# Shaping a nanobody against a SLAP domain-containing protein from Fictibacillus

A tryptophan in a short stretch of helix marks one side of the site studied here, on a SLAP domain-containing protein from Fictibacillus. Beside it lie strands bearing leucine and methionine, and a loop carrying a histidine. The binder is a 116-residue nanobody. All structures and effects on binding are computed estimates, and none has been tested experimentally.

Target sequence, possibly a single domain of the protein: MQRLMFEQKWDQTISEQDRALITNLFEQSKHEEGAPVKFTFVRSALNHKGDLLVMCLLHHFGGETLTFSEQELTYYEKGSAVAQSVFTITHTALPPHTSMPWTFIFPKQTVMKQPTLAHGELRL

Starting nanobody: EVQLVESGGGLVQAGGSLRLFCAASGFTFSFYAMAWLRQAPGKRREWVALIGTDGTTYYADSVKDRFTISRDNAKNTVSLQMNSLKPEDTAIYFCARVFQDFPHLWGQGTQVTVSS

The predicted pose of the binder on its target:
Amino acid sequence: MQRLMFEQKWDQTISEQDRALITNLFEQSKHEEGAPVKFTFVRSALNHKGDLLVMCLLHHFGGETLTFSEQELTYYEKGSAVAQSVFTITHTALPPHTSMPWTFIFPKQTVMKQPTLAHGELRL
Amino acid sequence: EVQLVESGGGLVQAGGSLRLFCAASGFTFSFYAMAWLRQAPGKRREWVALIGTDGTTYYADSVKDRFTISRDNAKNTVSLQMNSLKPEDTAIYFCARVFQDFPHLWGQGTQVTVSS
């Protein structure tokens, strides 16, 4: 019953290649395993300002509409915390049983150590 | 097919100027932020300038006040005016399409060489 949703701007601008990648990751990760919210890592990079970009699938396994608001997230690489910040997704709520890709941008000043930009993990 | 083609590179003496040009095709150009990145021999690719869908611009500190990025959505082009060029500006310059702040597509690049 879990479904994949693309926010409107994502849907307009995502490449065919990235859509396929995210769809495959969704099919591999769509099953609830303990927590009502889960993140599946897609990629990371630094943007033009030196902010840390972490693209993930955000999985909402609950039965109510989720408003992602003022939620502290920590980004880890190899078990070490790399960045921590507070996030609100203001333009989109997640319907019940819905996964959505999202890029969480950690401002440069919230980055606590040099990221390797290898595989990482986003945690509540 | 999605393409970005850079042109306008060349050899120029320090203190000189050069204008780079990027022609985009195969996608809805106005939907994307566009950027110039550069890569000098033996160095990592670095951001040079970015222009948003609304015309808002960003410049790396090393080129601020010397370089100007602009876009023409009617012609699907982005350009980089480079003034007061220095030998350290020598690099291959790449035009890039930006998705969610990631530079996820770019062209073959155009060589800029600044002689001392």

Residues are numbered sequentially along each chain, without an antibody numbering scheme. In the starting model, the binder's CDR1 meets target Q12 and T13, while CDR2 and framework W47 gather around target H48. CDR3 reaches from the target's W10 across its strands. Each round mutates the baseline, the best design so far, and is compared with it.

## 1. Y58P+H104M

Y58P+H104M is predicted to be highly damaging. In the baseline, Y58 of CDR2 rests against target H48 and K49, while H104 of CDR3 only grazes target S15. The mutant has no reliable modeled position on the target. Proline removes an aromatic surface and constrains the backbone, which could explain this, but the mutations are not separated. Both are discarded.

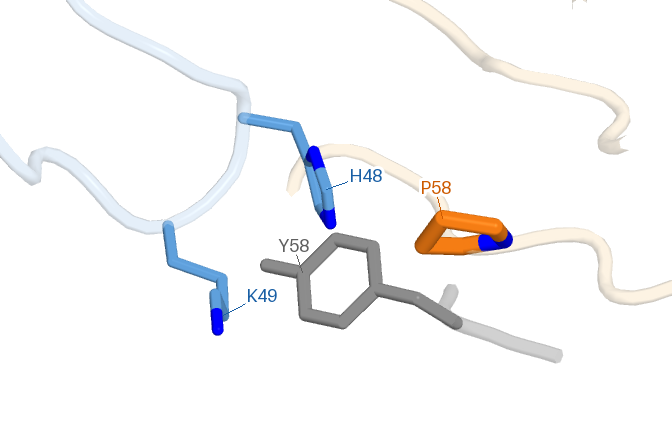
Y58P near target H48 and K49, with the old side chain in gray, the new one in orange and target residues in blue. Each close-up shows one of several predicted models, with close polar atoms joined by dashes; some don't hold up in repeat predictions, and the text doesn't count them.

## 2. Y32R

Y32R comes out far behind in the prediction. The CDR1 tyrosine lies against target T13 and forms a hydrogen bond to its backbone; with arginine, no dependable complex emerges. Arginine can also donate hydrogen bonds, so the site probably needs the shape and rigidity of the ring as well. Y32 stays.

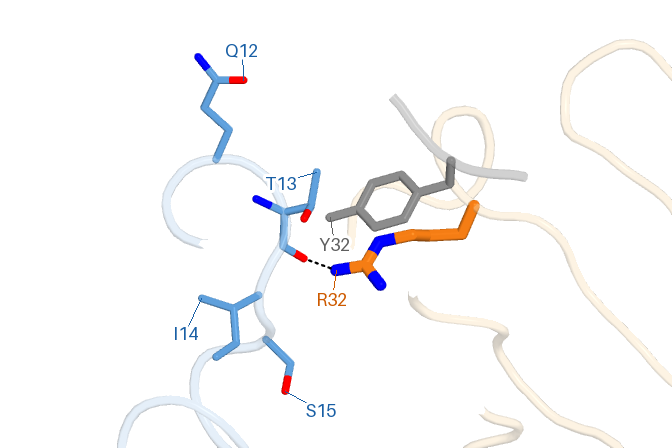
Y32R beside target Q12, T13, I14 and S15.

## 3. F31Q+Q100H

The pair F31Q+Q100H is predicted to be very harmful. F31 of CDR1 covers target Q12 and T13, and Q100 of CDR3 leans on target W10. Changing both alters the binder's hold on this helix in two places and leaves its placement uncertain. The loss cannot be assigned to either mutation, and neither is kept.

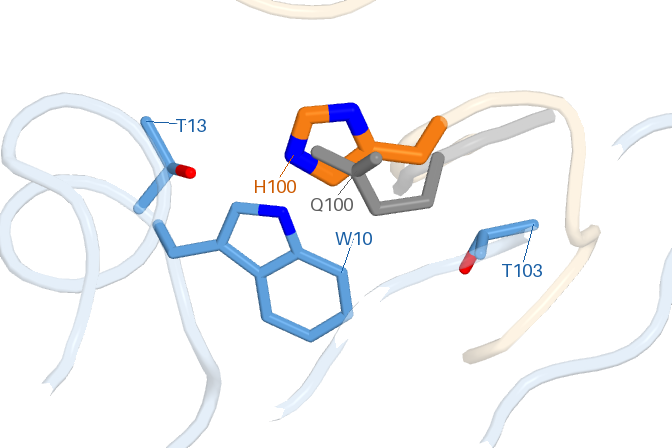
Q100H with target W10, T13 and T103.

## 4. Q100K

On its own, Q100K is predicted to be severely damaging. The baseline's glutamine sits against target W10, whereas the lysine variant finds no convincing binding mode. Lysine replaces a neutral amide with a positive charge near target K9, so repulsion is one possible cause. Glutamine is retained.

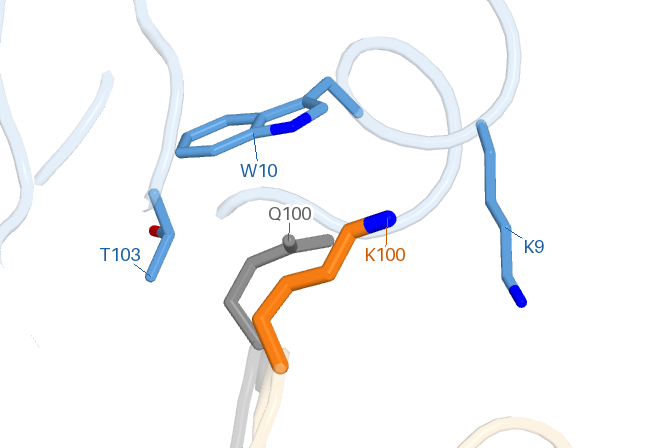
Q100K among target K9, W10 and T103.

## 5. Y58S

Y58S falls well behind the baseline in the prediction, and the modeled complex becomes unreliable. Serine keeps a hydroxyl but is too short to replace the ring against target H48 and K49. This single mutation suggests that the lost tyrosine could be enough to explain round 1. The baseline is unchanged.

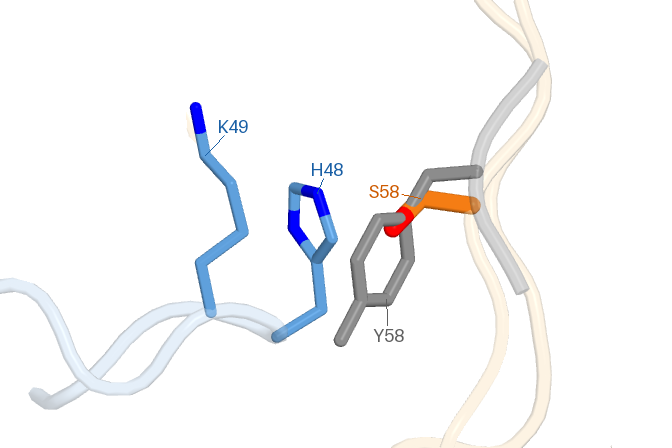
Y58S next to target H48 and K49.

## 6. F102W

F102W is predicted to be harmful. F102 of CDR3 lies on the target's strands, touching R43, S44, A45, L53, M55 and T103. Tryptophan keeps these neighbors and adds a hydrogen bond to target T103, while binder Q100 gains one to target W10. The contacts do not explain the decline, although the larger ring may fit less comfortably. The mutation is dropped.

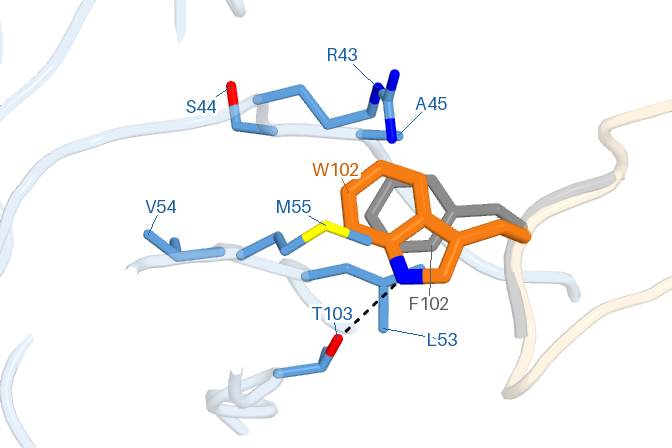
F102W against target R43, S44, A45, L53, V54, M55 and T103.

## 7. D101E+P103V

D101E+P103V is predicted to be helpful. In CDR3, D101 forms a hydrogen bond to target N47 and touches both N47 and L53. The longer glutamate preserves the bond and now lies along target L53 and I105, where its extra methylene may suit the nonpolar surface. Binder position 103 has no lasting contact before or after, though removing proline could change how the loop settles. The credit belongs to the pair, which enters the baseline.

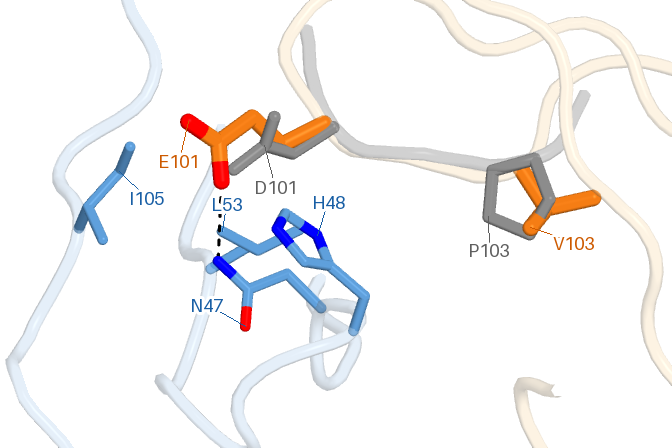
D101E+P103V with target N47, H48, L53 and I105.

## 8. F102W

Repeated on the new baseline, F102W again comes out behind in the prediction. The tryptophan keeps the phenylalanine's partners, reaches target V54 and bonds to target T103, and the bond from binder Q100 to target W10 appears again. In both backgrounds, then, added contacts fail to make a better design. F102 remains.

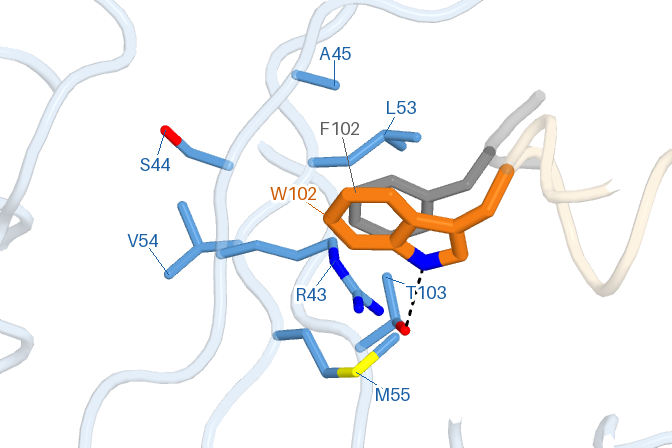
F102W on the new baseline, with target R43, A45, L53, V54, M55 and T103.

## 9. H104D

H104D is predicted to be highly advantageous. The CDR3 histidine only brushes target S15 and D18, and the aspartate places a negative charge near the like charge of D18. That would ordinarily be unfavorable, so the contacts do not account for the gain. An effect on the conformation of CDR3 is possible but unproven. D104 is carried forward.

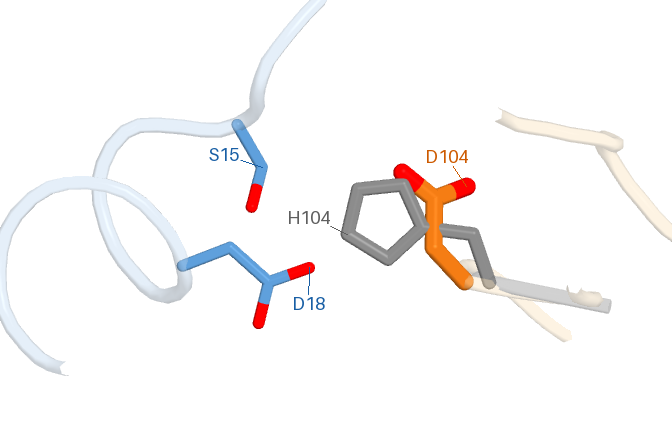
H104D near target S15 and D18.

## 10. L50E

The prediction puts L50E far behind. L50 of CDR2 presses against target H48, and glutamate exchanges this nonpolar contact for a hydrogen bond to the same residue. The bond probably cannot repay the cost of taking a charged group partly out of water and losing the leucine's fit. Leucine stays.

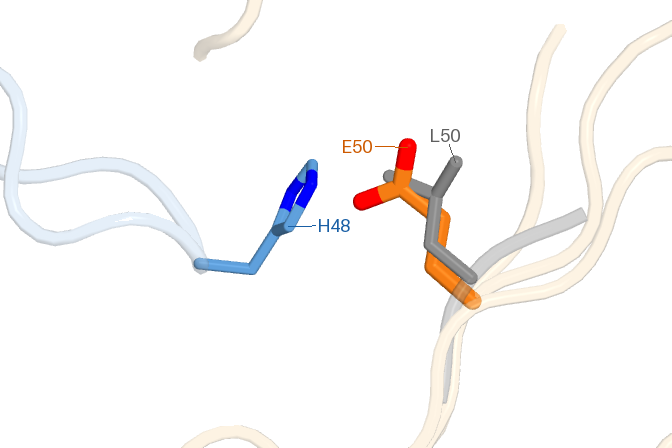
L50E beside target H48.

## 11. G52E+V98I

G52E+V98I comes out ahead in the prediction. Neither position 52 in CDR2 nor position 98 in CDR3 touches the target consistently, before or after mutation. Any benefit is presumably indirect, perhaps through support of the binding loops, and cannot be traced to one mutation. Both join the baseline.

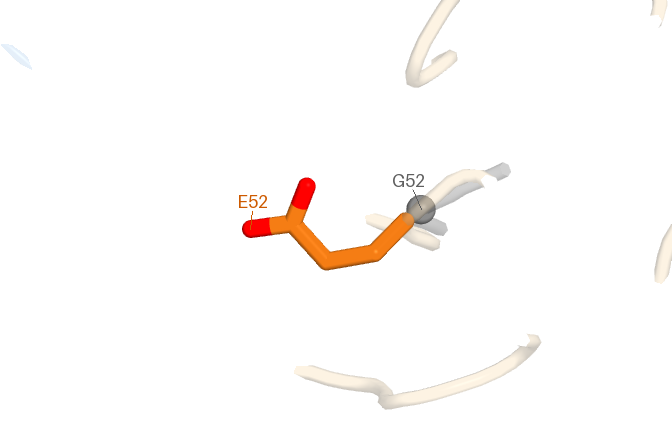
G52E, with no target residue close enough to be drawn.

## 12. L50H+E101V

L50H+E101V is predicted to be very damaging, and the nanobody no longer docks convincingly. Histidine replaces the leucine against target H48 with a polar ring. Valine cannot reproduce the hydrogen bond from E101 to target N47, and has less reach toward target L53 and I105. Either change could be responsible, and both are rejected.

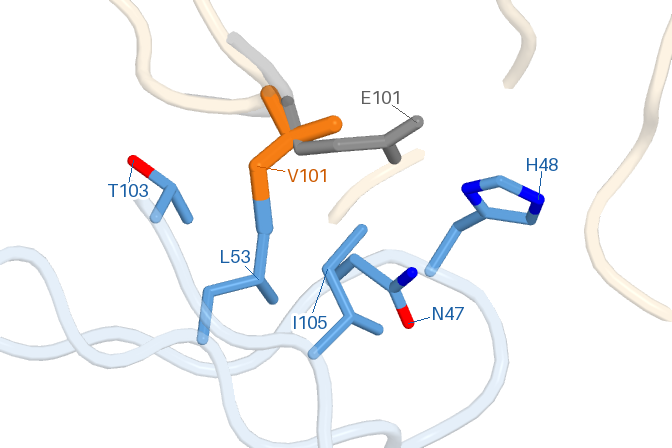
E101V with target N47, H48, L53, T103 and I105.

## 13. F31N+T53I

F31N+T53I is predicted to be harmless, with no clear benefit. Where F31 covers target Q12 and T13, asparagine only skims T13. Position 53 of CDR2 makes no stable contact as threonine or isoleucine. The ring at position 31 thus looks dispensable unless T53I compensates, which makes Q100H the likelier cause of the loss in round 3. The baseline stands.

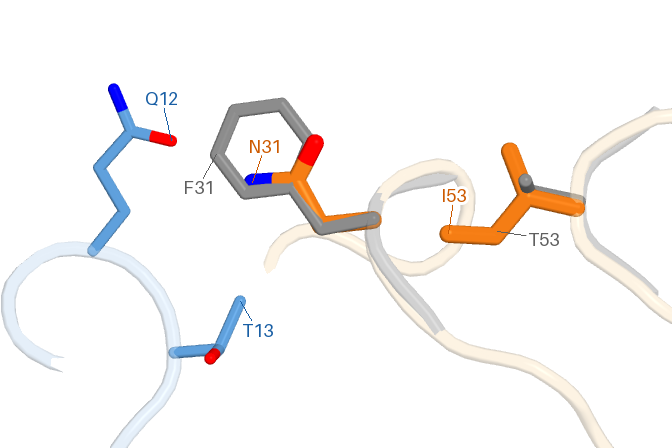
F31N+T53I near target Q12 and T13.

## 14. Y58R+D104G

Y58R+D104G is predicted to be strongly harmful. In this baseline, Y58 both rests on target H48 and forms a hydrogen bond to its backbone; arginine keeps the contact without the bond. Glycine at 104 removes the charge near target D18. Elsewhere, binder F99 reaches target M55 and binder F31 leaves target T13. Both mutated positions have mattered individually, so either may contribute, and neither mutation is adopted.

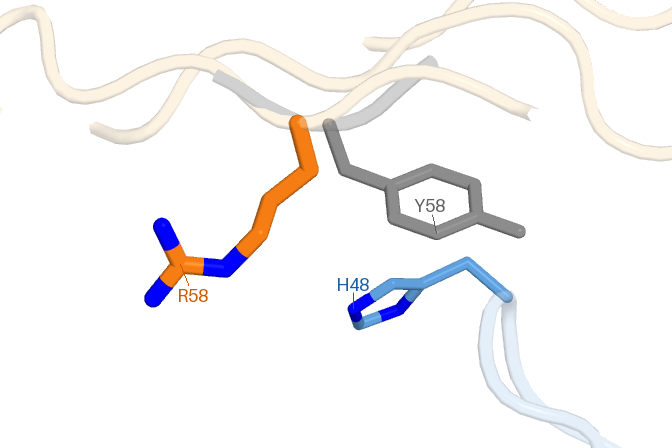
Y58R alongside target H48.

## 15. F102L

With F102L, the design drops far behind in the prediction. Leucine still touches target A45 and L53 but loses R43, S44, M55 and T103, and binder E101 now sits near the like-charged target D51. Hydrophobicity alone appears insufficient. Taken with the tryptophan results, this suggests a surface matched to the size and flat shape of phenylalanine, which is kept.

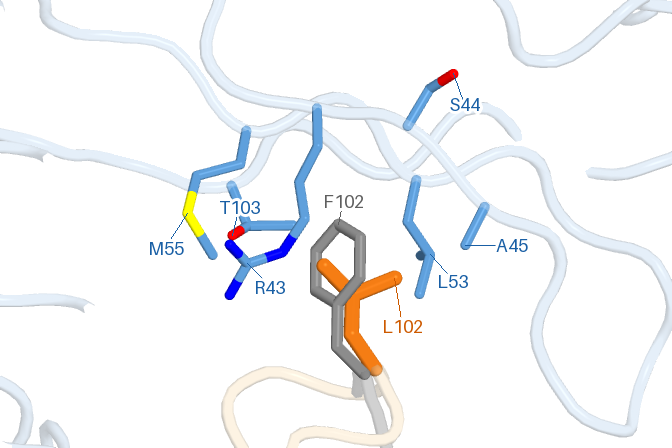
F102L against target R43, S44, A45, L53, M55 and T103.

## 16. Y58W+R97T

Y58W+R97T is predicted to be tolerated, leaving the design about level with the baseline. Tryptophan stays against target H48 but lacks the tyrosine's backbone hydrogen bond. In CDR3, threonine gives up the faint contact of R97 with target S15, and binder F99 gains target M55. Unless R97T masks a loss, a broad aromatic face at 58 seems to matter more than the bond. Neither mutation is carried forward.

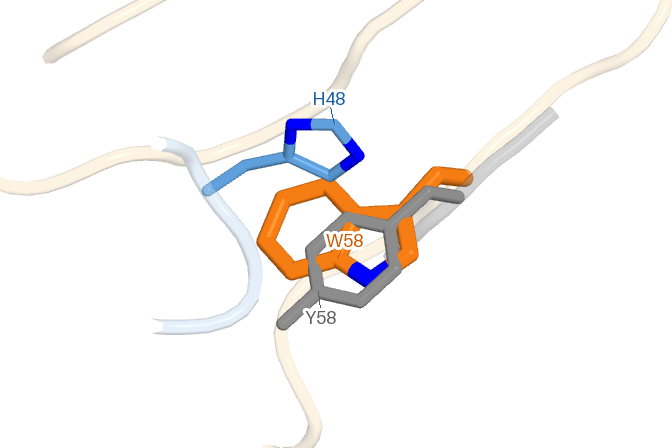
Y58W next to target H48.

## The resulting design and what the target favors

The best design is the baseline reached in round 11, carrying G52E+V98I+D101E+P103V+H104D. It comes out far ahead of the starting nanobody in the prediction, and its interface is modeled with confidence.

Final nanobody: EVQLVESGGGLVQAGGSLRLFCAASGFTFSFYAMAWLRQAPGKRREWVALIETDGTTYYADSVKDRFTISRDNAKNTVSLQMNSLKPEDTAIYFCARIFQEFVDLWGQGTQVTVSS

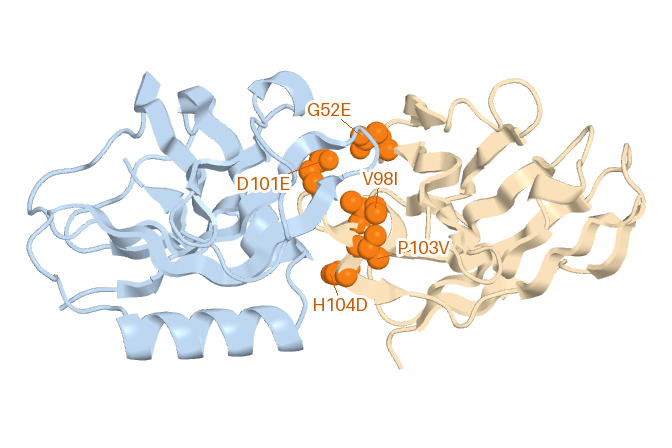
The final complex, with the target in pale blue, the binder in pale orange and the side chains that differ from the start as orange spheres.

On the target's strands, the predictions favor phenylalanine at binder position 102, spanning A45, L53, M55 and their neighbors. Beside it they favor glutamate at 101, introduced together with V103, which bonds to target N47 and lies along L53 and I105.

At the target's helix, they favor Y32 against T13 and a neutral Q100, which in the final model forms a hydrogen bond to W10. Binder F99 also covers target W10, T13 and I14, but is never varied, while F31 appears replaceable. Around target H48, the preference is for nonpolar L50 and a large aromatic at 58, alongside the untested framework W47. Aspartate at 104 and the pair E52 and I98 are also favored, for reasons their contacts do not reveal.

The predictions argue against a positive charge at binder positions 32 and 100, a negative charge at 50, a small side chain at 58, and either leucine or tryptophan at 102. A new hydrogen bond is not reason enough to give up a side chain that already fits.